Target, bacterial 2-C-methyl-D-erythritol 2,4-cyclodiphosphate synthase: MGNSTRIGQGIDVHPLVEGRPLIVGGVGIPYDRGLEGDTDGDVLTHALMDAILGALALGDLGTYFKSDDPRVQGASSLTLLQQVVVMMKHHGYQLVSADMTIVAQKPKMAPYILAMRENLSRVCECDLDRMSVKATTTDHLGALGREEGIMALCVVLLGI

Starting design, a 64-residue minibinder: ERIIMRKVKITSVVYDSNGNLISILFKFIDEDGKETYGIYEAKTNEIWVFRFEDGEFKLVATLR

Predicted structure:
């Protein structure tokens, strides 16, 4: 473990729009709007992917999942996370811990957090207690407080 | 578009919380003897084929 640990962080924001399902951490959340994006718009999974890539100094989502690639359009972000996990393991690393925050005024995330942790830990091949997900609002401040979008943040620790 | 898949091994299967299949990760050996990765994406019903080339994990084919 010694000098072989790495930290990474990811931040992602997607607009809330009508006509799309709301997918966060691989969980379909009943709501009248969903997140826009090239994929299923899963902002939490994207933040985790960016955190892992960042820890490996491999760039970000845009390096590997180009918006002009028709195979990315509408794809499940958990499948893209699977690809990132293969890259991580190829570099000799495993996910030791992830600490994540969803910033959203609505809907309430609490009922779905366990399922998000289950999905993400399963794909990352780590124990459930290594995958932390939390939620907060901006107390109605700013674009996030006006429900214009949802943000996710992630910090990871990778180890050999 | 033809990919020969030898010694196929499923390494990961992902379901959503409702039990719906999301993806299947598998490894195989192609016709050139190269270790190759496949990801079946259920939403698009495609197989994405990857290899590590020059230290990079590259998409090399999509199968339907």
């Amino acid at each position: 473990m010694g000098n072989s640990t790495r930290i990474g962080q990811g931040i992602d924001v997607h607009p809330l729009v009508e006509g799309r399902p709301l997918i966060v951490g691989g969980v379909g959340i009943p709501y009248d709007r969903g997140l826009e994006g090239d994929t299923d718009g899963d902002v939490l999974t994207h933040a985790l992917m960016d955190a892992i890539l960042g820890a490996l100094a491999l760039g970000d989502l845009g390096t590997y999942f180009k918006s002009d690639d028709p195979r990315v359009q509408g794809a499940s972000s958990l499948t893209l996370l699977q690809q990132v996990v293969v890259m991580m393991k190829h570099h000799g690393y495993q996910l030791v811990s992830a600490d994540m925050t969803i910033v959203a005024q609505k809907p309430k995330m609490a009922p779905y957090i366990l399922a998000m942790r289950e999905n993400l830990s399963r794909v990352c091949e780590c124990d459930l207690d290594r995958m932390s997900v939390k939620a907060t609002t901006t107390d109605h401040l700013g674009a996030l407080g006006r429900e214009e979008g949802i943000m996710a943040l992630c910090v990871v620790l990778l180890g050999i | 578009e033809r990919i020969i898949m030898r010694k196929v091994k499923i390494t990961s299967v992902v379901y959503d919380s409702n039990g719906n299949l999301i993806s299947i990760l598998f490894k195989f050996i192609d016709e050139d003897g190269k270790e190759t990765y496949g990801i079946y994406e259920a939403k698009t019903n495609e197989i994405w084929v990857f290899r590590f080339e020059d230290g990079e994990f590259k998409l090399v084919a999509t199968l339907r």

The site centers on a helical stretch of the target that displays L78, T79, Q82, Q83, V86, M87, K89 and H90, a mixture of polar and hydrophobic side chains. A loop from P70 to S76 leads into it. Nearby lie the helical residues R122 and V123, the loop residue E125, and another target loop from G26 to G28. All mutations are in the binder, and residues numbered above 64 always belong to the target.

Every structure and binding outcome described here is computed, and none has been measured. Each round mutates the reference, the best design so far, and is compared with it. The first reference is the starting design, which the model cannot place on the target with confidence.

Round 1 introduces T11R, S12T and K43N, and the result is superior by the score. The binder now takes up a defined position. T12, on its first strand, hydrogen bonds to the target's E125, while N43, in a loop, brushes G74, A75 and S76. The binder's R11 finds no consistent partner. The gain cannot be assigned to any one mutation, and all three enter the reference.

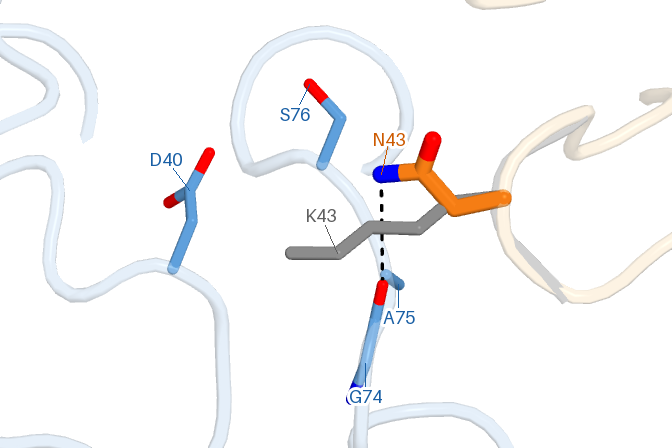
K43N beside the target's G74, A75 and S76, with the old side chain in gray, the new one in orange and target residues in blue. These views use one predicted model apiece and draw its polar contacts as dashes; the text goes by what most predictions agree on, which may be fewer bonds.

Round 2 combines L25T, N43Q and F52E, giving a design that is less likely to bind, by the model. In the reference, L25 on the second strand rests against the target's Q82 and V86, and F52 on the fourth lies against V86 and H90. The variant has no reliable placement. Putting a polar and a charged residue around V86 plausibly removes useful hydrophobic cover, although the longer amide at binder position 43 may also contribute.

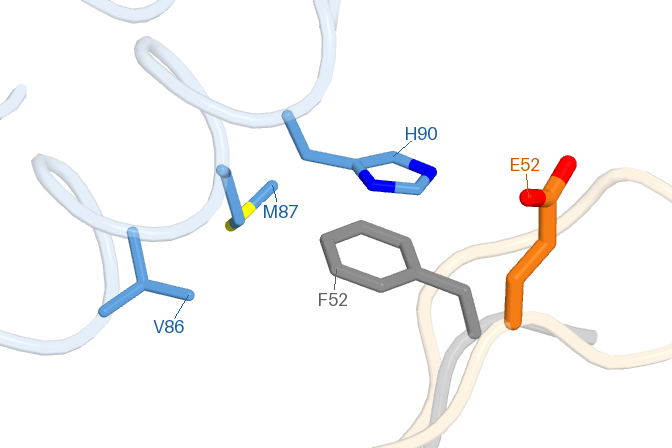
F52E with the target's V86, M87 and H90.

Round 3 makes E31D, N43K and F52Y, and the score rates the variant inferior. Its position on the target again becomes uncertain. The binder's E31, in a loop, has no regular contact to lose, which points toward the other two mutations. One restores the starting lysine beside the target's G74 to S76, and the other adds a hydroxyl to the ring that meets V86 and H90. Their effects cannot be separated.

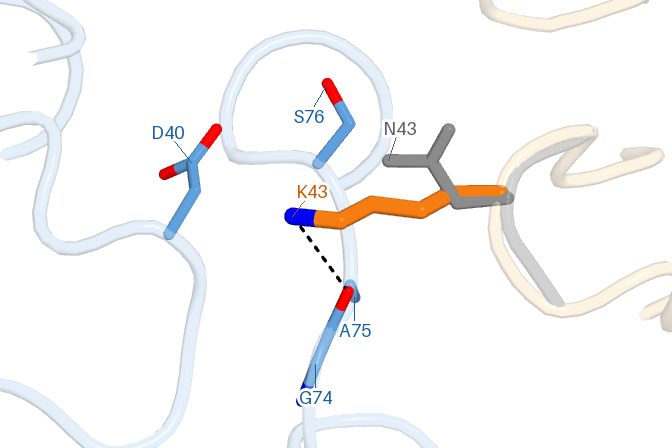
N43K with the target's D40, G74, A75 and S76.

With Y15W, D16P and I24V in round 4, binding becomes less likely, by the model. The original residues make only glancing contacts: Y15 with the target's N119 and R122, D16 with its G26 and N119, and I24 with its Q82. Such light contacts do not explain why the variant can no longer be placed with confidence. A proline just after the first strand might disturb the binder's own backbone.

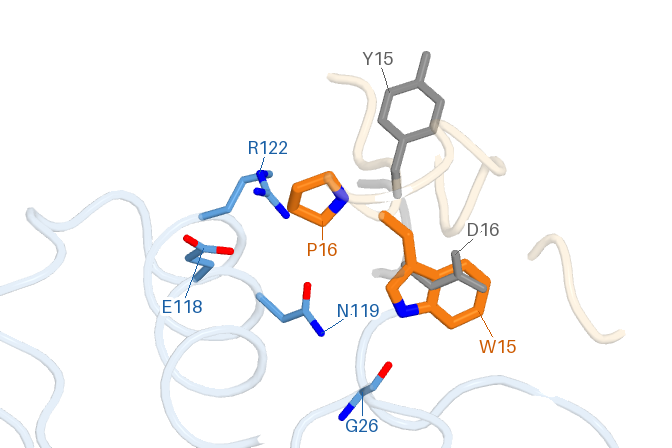
Y15W and D16P, with the variant laid onto the earlier design's pose, near the target's G26, E118, N119 and R122.

Round 5 tests L25F alone, which is inferior by the score. The leucine fits against the target's Q82 and V86, whereas phenylalanine leaves the model unsure where the binder sits. Both side chains are hydrophobic, so size and shape probably matter here, and a rigid ring may be hard to accommodate against the helix.

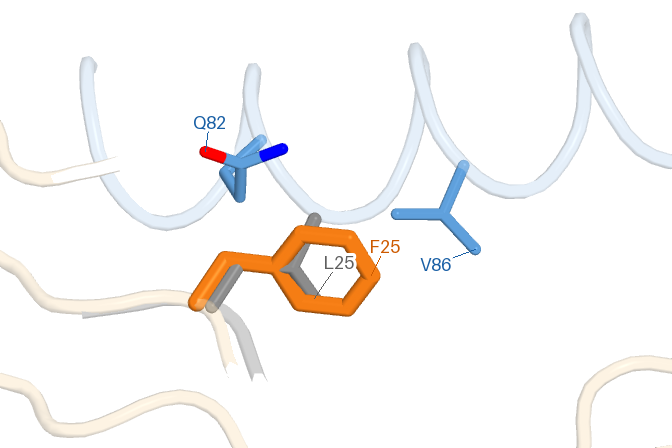
L25F with the target's Q82 and V86.

Round 6 pairs T12N with F50N, and the model finds the design less likely to bind. In the reference, T12 hydrogen bonds to the target's E125, and F50, on the fourth strand, lies against Q83. The variant has no dependable pose. Asparagine suits strands less well than either original residue and offers little nonpolar surface, so either substitution could be responsible.

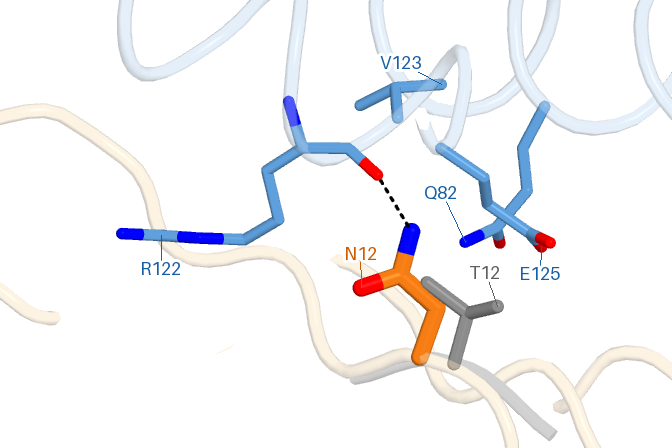
T12N with the target's Q82, R122, V123 and E125.

Round 7 brings L25I and E41Q, a pair that is far inferior by the score. The reference's E41, on the third strand, touches the target's A75 and T79 and hydrogen bonds to T79 and the backbone of S76. Glutamine lacks the charge that would strengthen such bonds, while isoleucine moves the branch of the side chain that meets Q82 and V86. Either change might account for the variant's lack of a settled position.

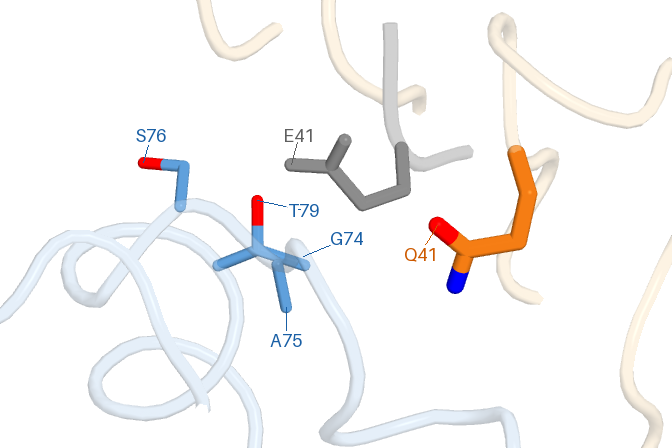
E41Q with the target's G74, A75, S76 and T79.

Round 8 makes the single mutation N43R, and the design is far more likely to bind, by the model. Where asparagine only grazes the target's loop, arginine lies against G74 and hydrogen bonds to the backbone of Q73 and G74. Its long reach and broad guanidinium group seem well suited to exposed backbone carbonyls.

Contacts shift elsewhere too. The binder's R11 forms a salt bridge with E125, and T12 hydrogen bonds to Q82 through both backbone and side chain. Meanwhile, the binder's V14 leaves V123, and E41 gives up A75 and its bond to S76. The benefit may therefore include a reseating of the whole sheet. R43 is carried forward.

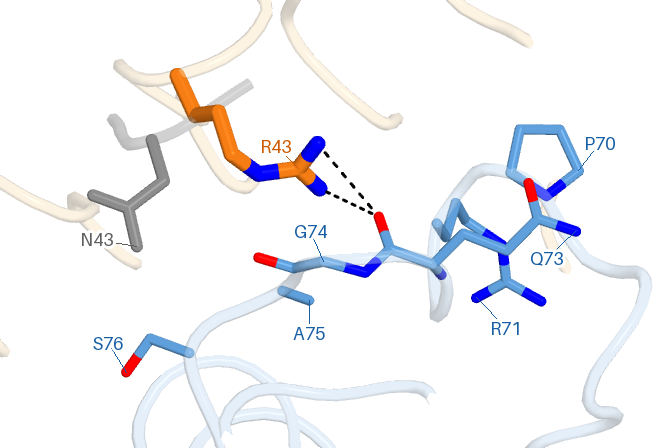
N43R with the target's P70, R71 and Q73 to S76.

Round 9 applies R11K and R43K, and by the score the outcome is far inferior. K11 does not maintain the salt bridge with the target's E125, and K43 still touches G74 but loses the backbone hydrogen bonds. The binder's T12 trades its bonds to Q82 for one to E125. New contacts from V14 to V123 and from the Y15 backbone to R122 do not compensate. Keeping both positive charges is evidently not enough.

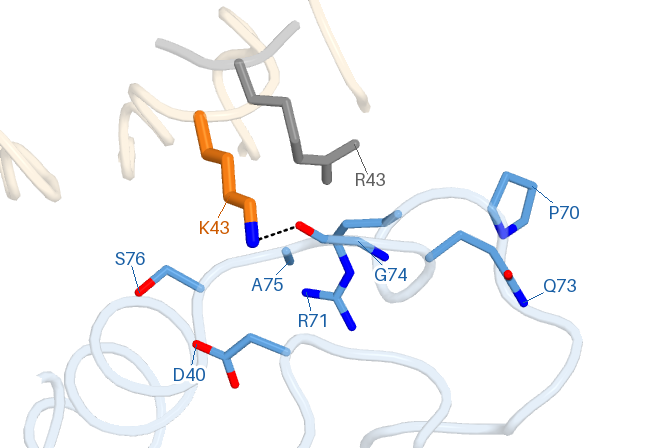
R43K with the target's D40, P70, R71 and Q73 to S76.

In round 10, R11V and W48Y leave the design much less likely to bind, by the model. Valine cannot form a salt bridge and only skims the target's E125. On the fourth strand, W48 spans R71 and T79, whereas the smaller tyrosine meets P70 and R71 and loses T79. The binder's I39 and E41 pick up contacts with T79, and L59 with P70. The loss could come from the salt bridge, the indole or both.

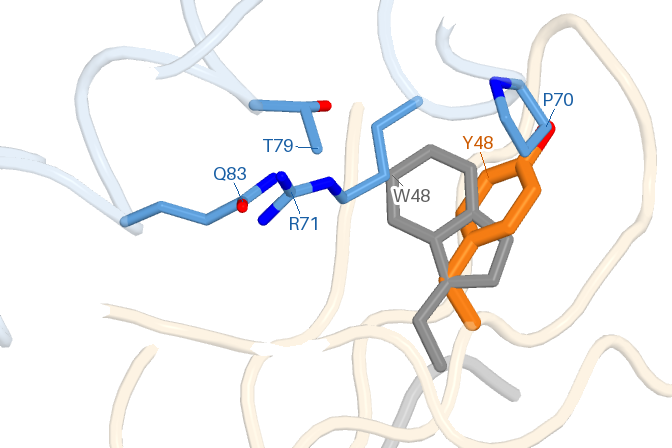
W48Y with the target's P70, R71, T79 and Q83.

Round 11 tries V14A, which the score judges inferior. On the first strand, valine touches both L78 and Q82 of the target, while alanine reaches only L78. With no other mutation present, this suggests that the position needs enough nonpolar bulk to cover both.

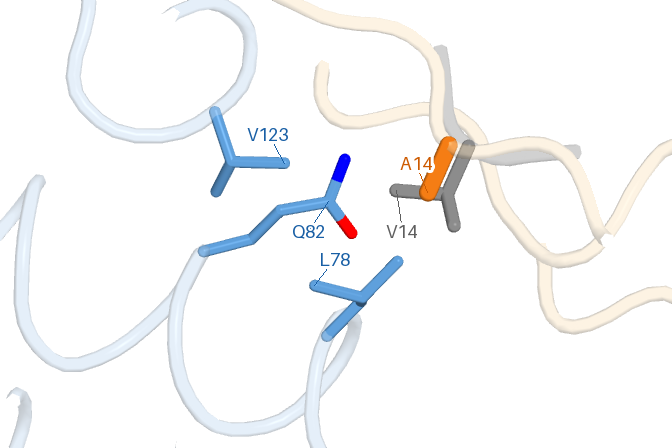
V14A with the target's L78, Q82 and V123.

Round 12 tests R43K by itself, and the model makes binding far less likely. Lysine keeps the contact with the target's G74 and a hydrogen bond to its backbone, but misses Q73. As in round 9, the binder's T12 lets go of Q82 and bonds to E125. V14 returns to V123 and E41 to S76, reversing much of the rearrangement from round 8. Arginine's shape and extra hydrogen bond donors appear to hold the binder in a way that lysine's charge cannot.

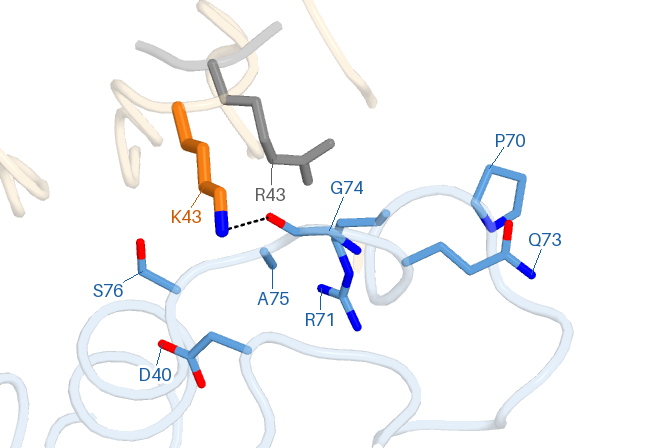
R43K as a single mutation, with the target's P70, R71 and Q73 to S76.

Round 13 joins I24Y and F52Q, for a design that is inferior by the score. Y24 grazes the target's Q82 just as isoleucine does. Q52 keeps contact with H90 and adds a hydrogen bond to it, but no longer covers V86. Elsewhere in the binder, L25 loses Q82 and F57 shifts from Q83 to H90, while I39 gains Q82 and W48 gains L80. The new hydrogen bond may be poor compensation for uncovering V86, though Y24 could share the cost.

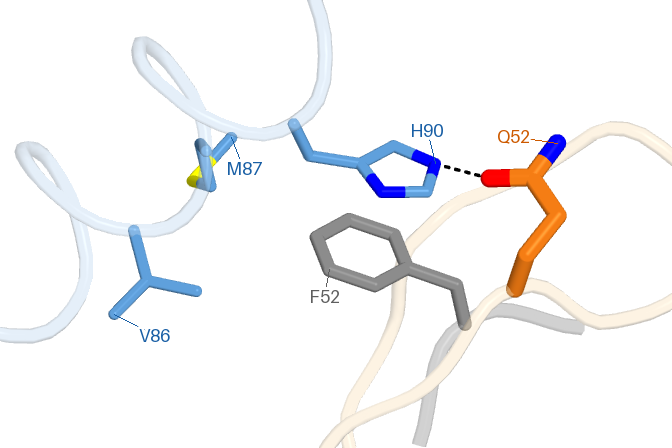
F52Q with the target's V86, M87 and H90.

Round 14 changes the fifth strand with F57L and L59H, and the variant is more likely to bind, by the model. L57 retains the phenylalanine's contacts with the target's V86 and M87 but drops Q83. H59 lies against R71, as the leucine does, and the binder's I39 gains a contact with T79. These modest differences do not clearly explain the improvement or show which mutation supplies it. Both join the reference.

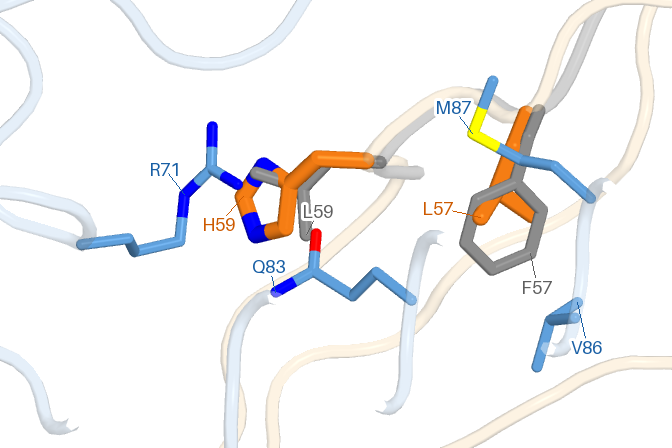
F57L and L59H with the target's R71, Q83, V86 and M87.

Round 15 makes L25A and R43A, and the score finds the result far inferior. A25 still touches the target's Q82 but falls short of V86. A43 loses both the contact with G74 and the hydrogen bond to the Q73 backbone. The binder's I39 also leaves T79, while I22 gains S76. Both positions have proved sensitive to single mutations, so both truncations probably contribute.

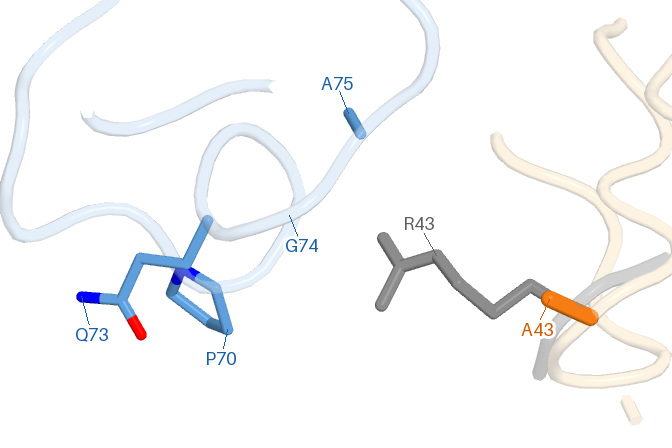
R43A with the target's P70, Q73, G74 and A75.

Round 16 tests F50M, which is about level with the reference by the score. Methionine lies against the target's Q83 just as phenylalanine does, suggesting that this position can use a sizeable nonpolar side chain without needing a ring. The reference keeps F50.

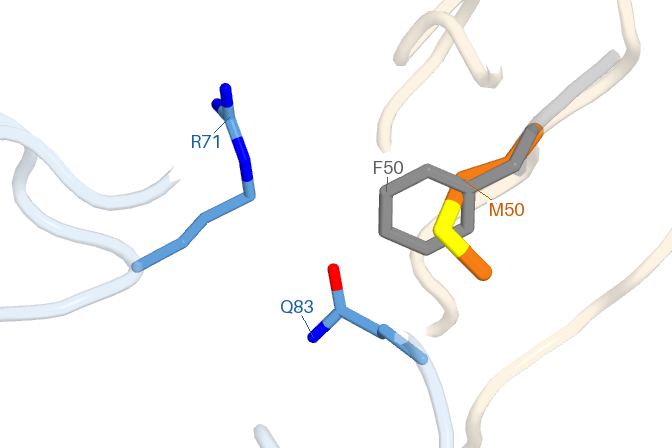
F50M with the target's R71 and Q83.

The best design overall is the one from round 14, carrying T11R, S12T, K43R, F57L and L59H relative to the start. It is far superior to the starting design by the score, and its predicted interface is confident.

Final design: ERIIMRKVKIRTVVYDSNGNLISILFKFIDEDGKETYGIYEARTNEIWVFRFEDGELKHVATLR

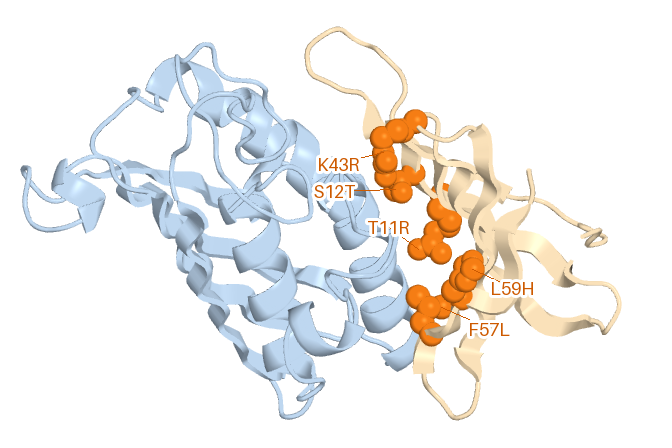
The whole final complex, with the target in pale blue, the binder in pale orange and the side chains that differ from the start as orange spheres.

Against this target, the predictions favor a sheet laid along the helix from L78 to H90, with polar anchors on either side. The clearest preference is for arginine at binder position 43, reaching the backbone of the target's Q73 and lying against G74. At the other side, the favored arrangement has the binder's R11 paired with E125, despite the like charge of K89 nearby, and T12 hydrogen bonded to Q82. The evidence for those two comes from combined mutations and is less direct. The binder's S23 also hydrogen bonds to T79 and Q82, and its S17 to the backbone of the target's G28, though neither is varied.

Between the anchors, the predictions favor nonpolar side chains of the appropriate size. The binder's V14 covers L78 and Q82, while L25, Y37, F52 and L57 surround V86. I39 meets T79 and Q83, W48 bridges R71 and T79, and H59 adds contact with R71. Position 50 accepts phenylalanine or methionine against Q83.

The single mutations argue against lysine at binder position 43, a ring at 25 and alanine at 14. The combined ones suggest caution about polar replacements facing V86, asparagine at 12 or 50, and giving up R11 or W48.